# Reading a nanobody interface, change by change

The target is a 4a-hydroxytetrahydrobiopterin dehydratase from unclassified Flavobacteriaceae, possibly just one domain of it.

Target sequence: MEPLKRKYSFSSFEEAIVFIDQVAPIFSRENHHPQITNFYNTVEFVYFTTSANNTVTELDHKIANEVESSYKTLIRQS

Starting nanobody (VHH): QVQLQESGGGLVQSGGSLRLSCAASRNISSFNAVGWYRQAPGNQRELVASILSSGRTLYVDSVKGRFTISRDIAENTVYLQMNSLNPEDTAVYYCKGLDLTRGGLLGYWGKGTQVTVSS

Computed backbone of the complex, before any changes:
């Protein structure tokens, strides 16, 4: 099964960090945390469930979709 | 010791306006970002708007066109002008200063100011 990965790009490091801060409460609410990798202006999320032998579960999809929605709601003013 | 203090909350009728202030005990340009978050009862805290050290601003789409984040560096204060308020904006509003040089992503939170929008 392919891992569930989502990568997002921003105009600056600070924007990327604010986005991580925006979505972090989702992971705490569900007590279910992806691997989060920030490299400069990008953030990658890798979703899986360790208790399910590192497979992708419905909860992973739910959380990934909520993060995606949060990304789409963030309005950047240049 | 960093302190952030919010003010300007209160009770307002639907369609009304409020301006929130977040006064910092240090130079606000030294934060990577200063943002406004809100938490309504039974909900998790959510981002509303943020102003980056560059001066660039970010908003969630539910407040776009109604709320404006700004700053006054000389007064060490960040503002949130809230117009066209509706009952769904009712929440405790928190100011957060993000400083990655002093604790990573934890940041510094104010104590919050209550905003109540009546119909």
């Amino acid at each position: 099964m392919e891992p569930l990965k989502r990568k997002y790009s921003f105009s600056s490091f600070e924007e990327a960090i604010v986005f991580i801060d925006q979505v972090a409460p989702i992971f705490s609410r569900e007590n279910h945390h992806p691997q989060i990798t920030n490299f400069y202006n990008t953030v990658e999320f890798v979703y899986f469930t360790t208790s399910a032998n590192n497979t992708v579960t419905e909860l992973d999809h739910k959380i990934a979709n909520e993060v995606e929605s949060s990304y789409k709601t963030l309005i950047r003013q240049s | 010791q960093v302190q952030l203090q919010e003010s300007g909350g209160g009770l307002v009728q639907s369609g009304g306006s409020l301006r929130l202030s977040c006064a910092a005990s240090r130079n606000i340009s030294s934060f990577n970002a200063v943002g406004w978050y809100r938490q309504a009862p039974g909900n998790q805290r959510e981002l509303v708007a943020s102003i980056l050290s560059s001066g660039r601003t970010l908003y969630v789409d539910s407040v776009k066109g109604r709320f404006t984040i700004s700053r006054d560096i000389a007064e060490n204060t960040v503002y949130l002008q809230m117009n066209s308020l509706n009952p769904e904006d009712t929440a405790v509003y928190y100011c957060k200063g993000l400083d990655l040089t002093r604790g990573g992503l934890l940041g510094y939170w104010g104590k919050g100011t209550q905003v109540t929008v009546s119909s």

The site spans a helical face, roughly target F13 to R29, and the target's tail, including a strand from L74 to R76. The nanobody's CDR2 runs alongside that strand, while CDR3 and framework residues meet the helical face. Numbering is sequential along each chain, with no antibody scheme.

All structures and binding effects here are computed, not measured. Every change is in the binder, and each mutant is compared with the reference, the best design so far.

## T57->L

Is binding better after T57->L, or not?

Prediction: Not. It's worse, so the starting design stays the reference. Either residue at this CDR2 position makes a backbone hydrogen bond with target Q77. Leucine's bulk adds no contact, and binder L52 loses touch with target E14, suggesting a small shift in the loop.

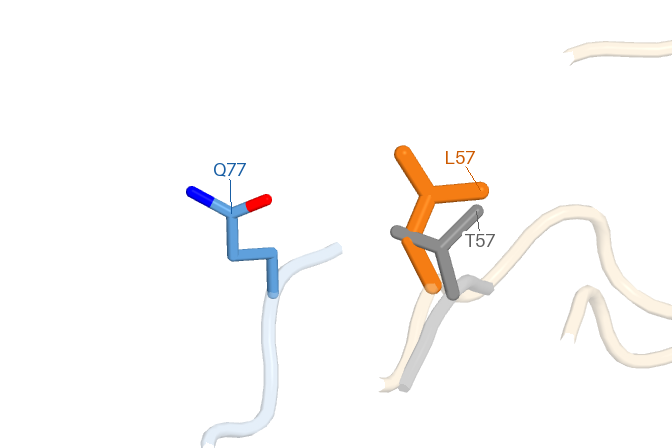
T57->L beside target Q77, with the old side chain gray, the new one orange and target residues blue. Here and below, any dashes link polar atoms that lie close in one sampled model; only those that persist from model to model count as bonds in the text.

## S50->D + K96->R

How's binding affected by S50->D + K96->R?

Prediction: Very negatively, with no reliable placement on the target. In the reference, CDR2's S50 grazes target V18 and CDR3's K96 forms a salt bridge with target D21. Aspartate may be unwelcome beside a hydrophobic valine, but this mutant cannot separate the changes.

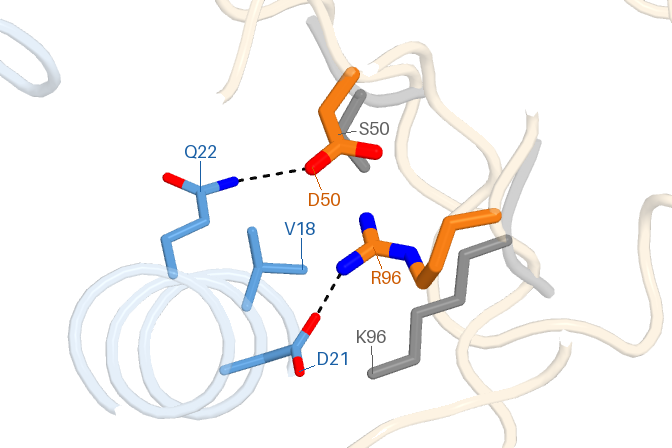
S50->D + K96->R near target V18, D21 and Q22.

## L58->V

If L58->V went into the binder, would the complex be more or less stable?

Prediction: Much less stable, and its arrangement becomes uncertain. L58 in CDR2 rests against target E15, V18 and R76, linking helix and strand. The shorter valine probably cannot span that gap.

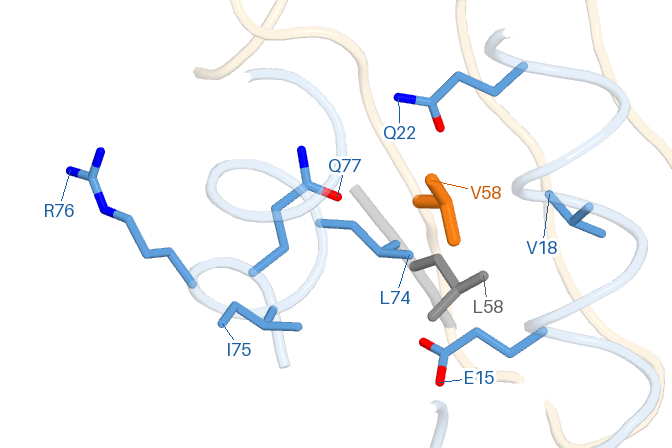
L58->V among target E15, V18 and R76.

## N32->P + L52->H

Is binding better after N32->P + L52->H, or not?

Prediction: Not. It's far worse, with no dependable binding geometry. CDR1's N32 originally brushes target E14, and CDR2's L52 lies against E14 and E15. Proline restricts the backbone and histidine replaces a nonpolar surface with a polar ring; either could be responsible.

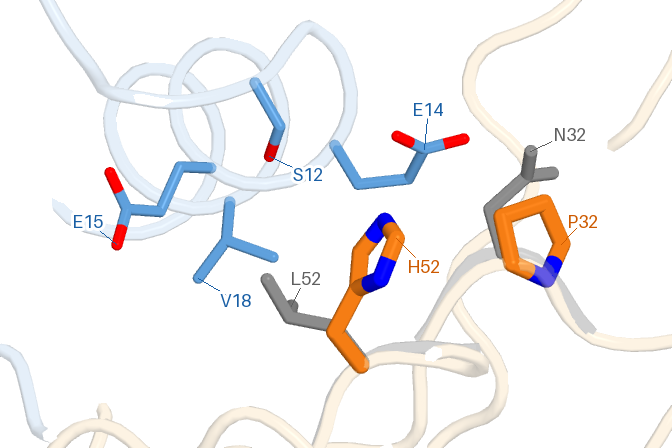
N32->P + L52->H, laid onto the reference's pose, near target E14 and E15.

## S50->G

How's binding affected by S50->G?

Prediction: Very negatively; the chains have no convincing fit. Serine's faint contact with target V18 hardly explains this. Glycine may loosen the base of CDR2.

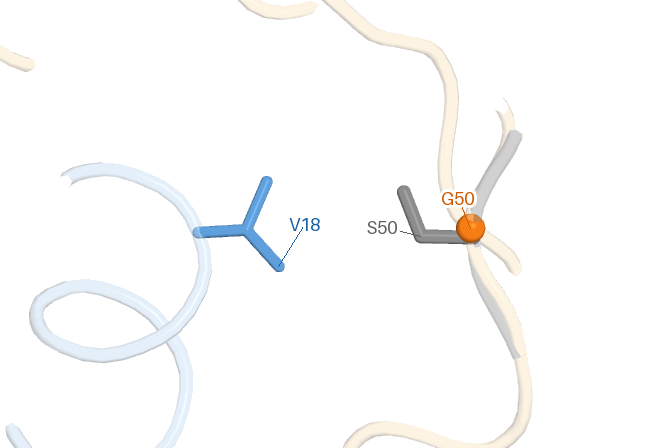
S50->G beside target V18.

## L58->K

With L58->K, would the complex be more or less stable?

Prediction: Much less stable, without a trustworthy pose. Lysine has length, but brings a positive charge to where leucine meets target V18 and R76. Taken with the valine mutant, this suggests the position needs both reach and nonpolar character.

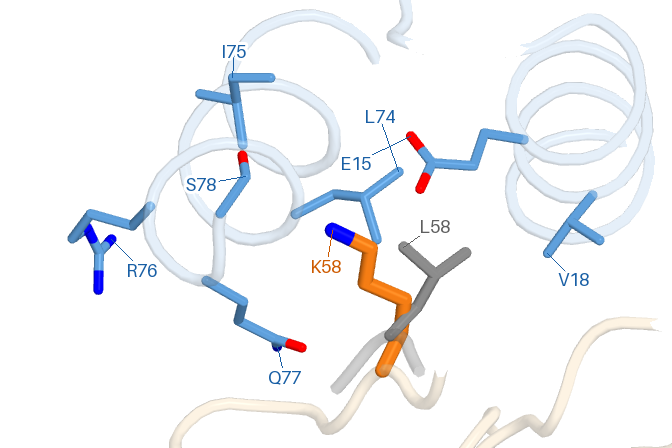
L58->K among target E15, V18 and R76.

## R56->K

Is binding better after R56->K, or not?

Prediction: Not better; about unchanged, so the reference stays. CDR2's arginine forms a salt bridge with target E15, hydrogen-bonds to S11 and the Q77 backbone, and touches Q77 and S78. Lysine retains only the S78 contact, so those polar links apparently add little overall.

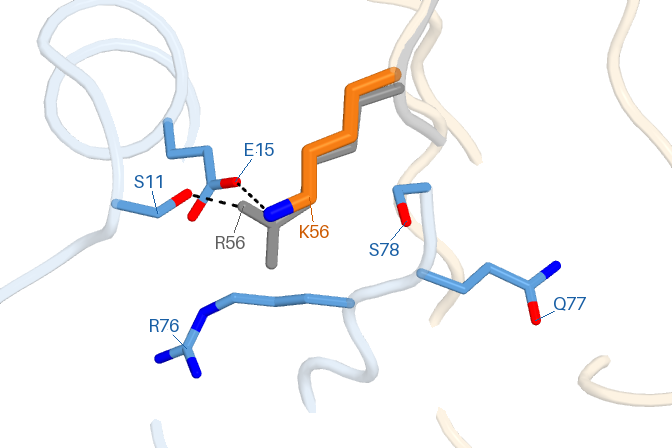
R56->K near target S11, E15, Q77 and S78.

## S50->R + L100->E

How's binding affected by S50->R + L100->E?

Prediction: Very negatively, leaving the binder's position unresolved. CDR3's L100 covers target F13 and I17 in the reference, a greasy patch ill suited to glutamate. Arginine may also crowd target V18, which serine only skims. Their separate effects are unknown.

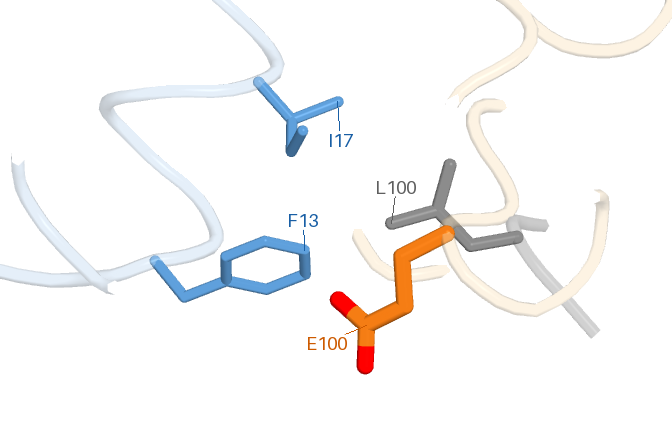
L100->E beside target F13 and I17.

## A33->K + L105->M

Would A33->K + L105->M make the complex more or less stable?

Prediction: Much less stable, with no credible pose. CDR1's A33 lightly touches target V18, as CDR3's L105 does target I17, I20 and D21. A long, charged lysine seems the harsher substitution, though methionine cannot be cleared.

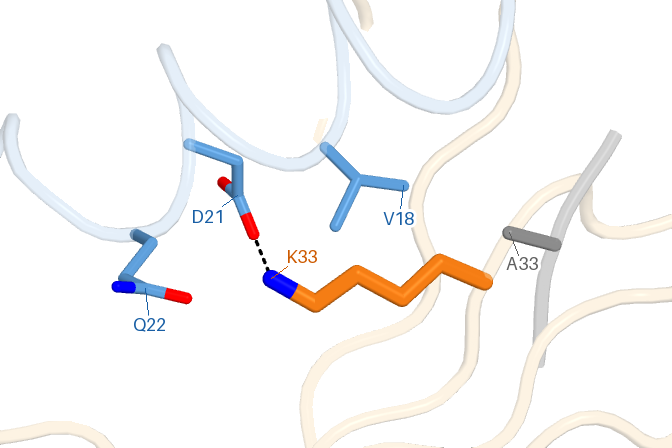
A33->K near target V18, D21 and Q22.

## N32->D + G103->A

Is binding better after N32->D + G103->A, or not?

Prediction: Not. It's far worse, and the pose is unreliable. Aspartate could repel target E14, which N32 just reaches. G103 has no lasting target contact, but alanine might alter CDR3's shape.

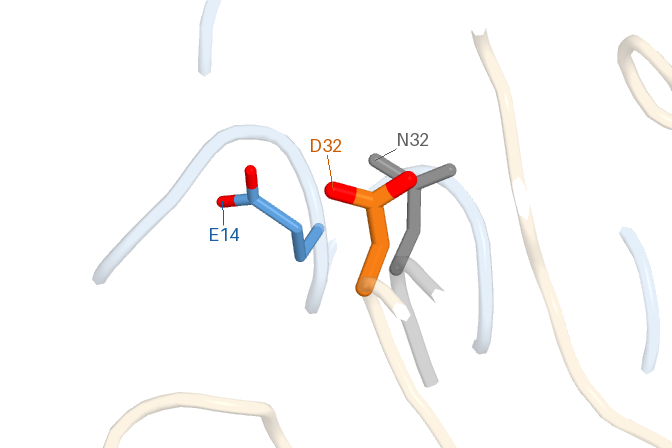
N32->D beside target E14.

## Y59->V

How's binding affected by Y59->V?

Prediction: Positively, and this mutant becomes the reference. Like tyrosine, valine at this CDR2 position makes a backbone hydrogen bond with target I75 and touches Q77. Binder L58 now reaches target L74, while binder R56 loses its S11 bond and Q77 packing and nears the like-charged target R76. Valine favors strand geometry, which may improve the pairing.

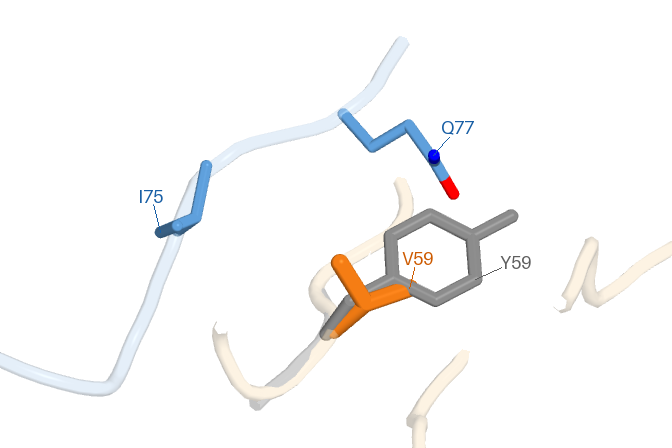
Y59->V beside target I75 and Q77.

## S53->P + T57->Q

If S53->P + T57->Q went in, would the complex be more or less stable?

Prediction: Less stable. Proline in CDR2 presses more closely on target E14 than serine does, but Q57 lacks threonine's backbone bond to target Q77. Binder V59 also trades its bond with target I75 for one with Q77. Disturbed strand pairing is a plausible cause, through either change.

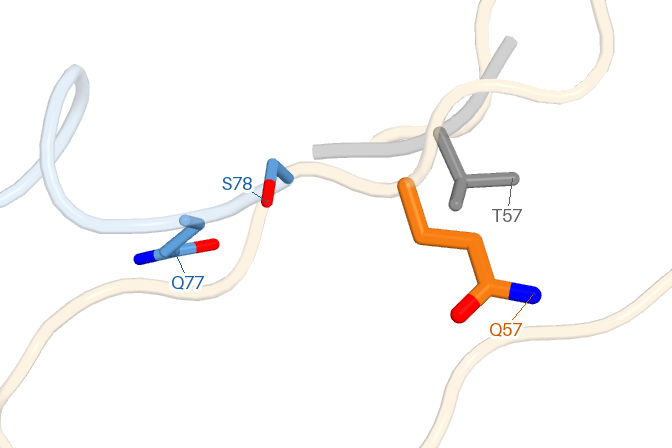
T57->Q beside target Q77 and S78.

## L98->H

Is binding better after L98->H, or not?

Prediction: Not. It's far worse, with no settled placement. CDR3's L98 lies against target D21, close to I17 and V18. A rigid, polar ring may fit this partly hydrophobic surface poorly.

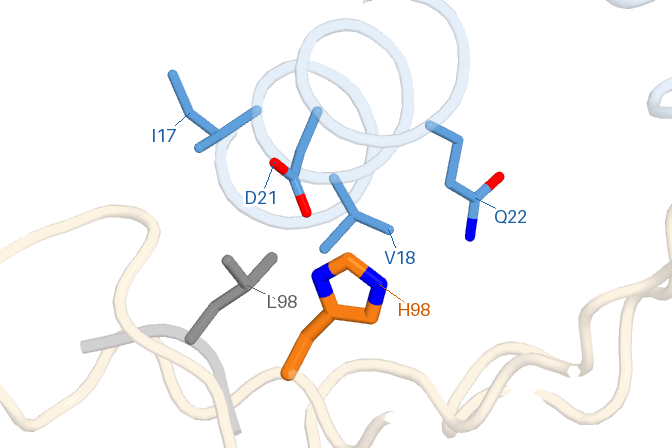
L98->H near target I17, V18 and D21.

## L98->R

How's binding affected by L98->R?

Prediction: Very negatively, again without a reliable pose. Arginine could in principle pair with target D21, but binder K96 already does. Both replacements suggest that leucine's nonpolar shape matters here, despite the nearby acid.

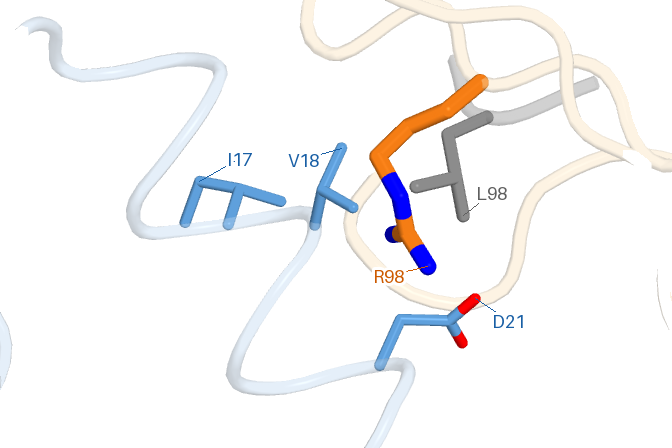
L98->R near target I17, V18 and D21.

## N32->L + T57->G

With N32->L + T57->G, would the complex be more or less stable?

Prediction: Much more stable; this is the new reference. Where asparagine only grazes target E14, leucine nestles against E14 and I17. Glycine keeps the backbone bond to target Q77, and binder I69 adds a hydrogen bond to that residue. Binder L98 replaces L58 against target V18, while binder L100 leaves target I17. Better hydrophobic coverage and a freer backbone may both help, but neither change is tested alone.

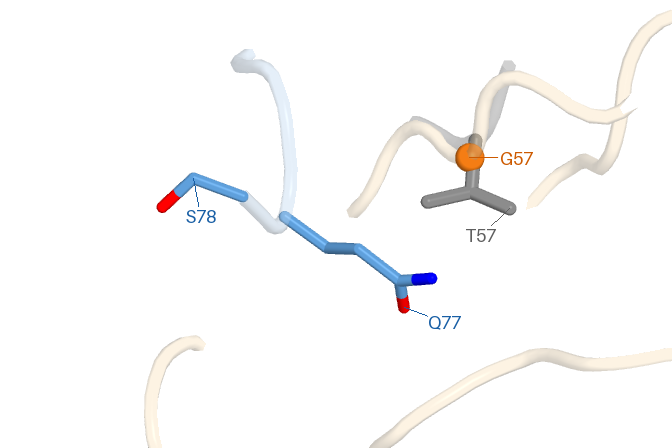
T57->G beside target Q77 and S78.

## V59->Y + L106->V

Is binding better after V59->Y + L106->V, or not?

Prediction: Not. It's worse. Tyrosine still touches target Q77 but loses valine's backbone bond and packing with I75. The contacts from binder L58 to target L74 and binder I69 to target Q77 also disappear. CDR3 position 106 has no steady target contact either way, so the earlier Y59->V result makes tyrosine the likelier cause.

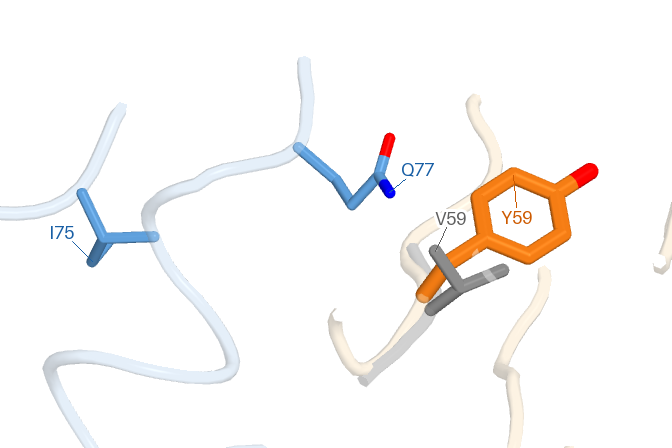
V59->Y beside target I75 and Q77.

## K96->R

How's binding affected by K96->R?

Prediction: Positively, making this the reference. Arginine preserves the salt bridge with target D21, and framework Y37 gains hydrogen bonds to the backbone of target D21 and Q22. The broader charged group may seat this region better. That points to S50->D as the problem in the earlier pairing, although the background differs.

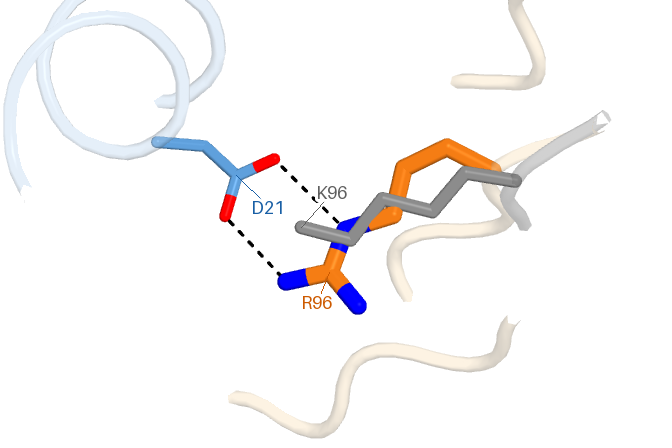
K96->R beside target D21.

## The resulting design

The best design carries N32->L + T57->G + Y59->V + K96->R. It is predicted to bind far better than the start, with a confidently modelled interface.

Final sequence: QVQLQESGGGLVQSGGSLRLSCAASRNISSFLAVGWYRQAPGNQRELVASILSSGRGLVVDSVKGRFTISRDIAENTVYLQMNSLNPEDTAVYYCRGLDLTRGGLLGYWGKGTQVTVSS

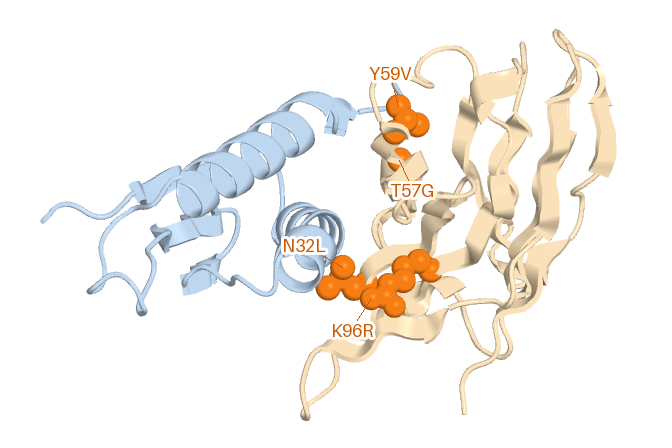
The final complex, target pale blue and binder pale orange, with side chains that differ from the start as orange spheres.

## What this target wants

Along the target's tail, the predictions favor backbone pairing: binder G57 with target Q77, V59 with I75, and D61 with T73. Valine suits position 59 better than tyrosine, and the mutants with leucine or glutamine at 57 fare worse. Leucine at 58 links helix and strand, where neither valine nor lysine substitutes well.

On the helix, they favor nonpolar cover from target F13 to V18, supplied by binder leucines 32, 52, 98, 100 and 105. Target D21 is best served by arginine at binder 96, supported by Y37, while framework L47 and Q44 meet target Q22 and R29. Binder position 56 accepts arginine or lysine.

The predictions argue against histidine or arginine at 98 and, less directly, against new charges beside the target's hydrophobic patch. They also favor leaving binder S50 alone: despite its slight contact, every mutant that alters it is predicted to bind far worse.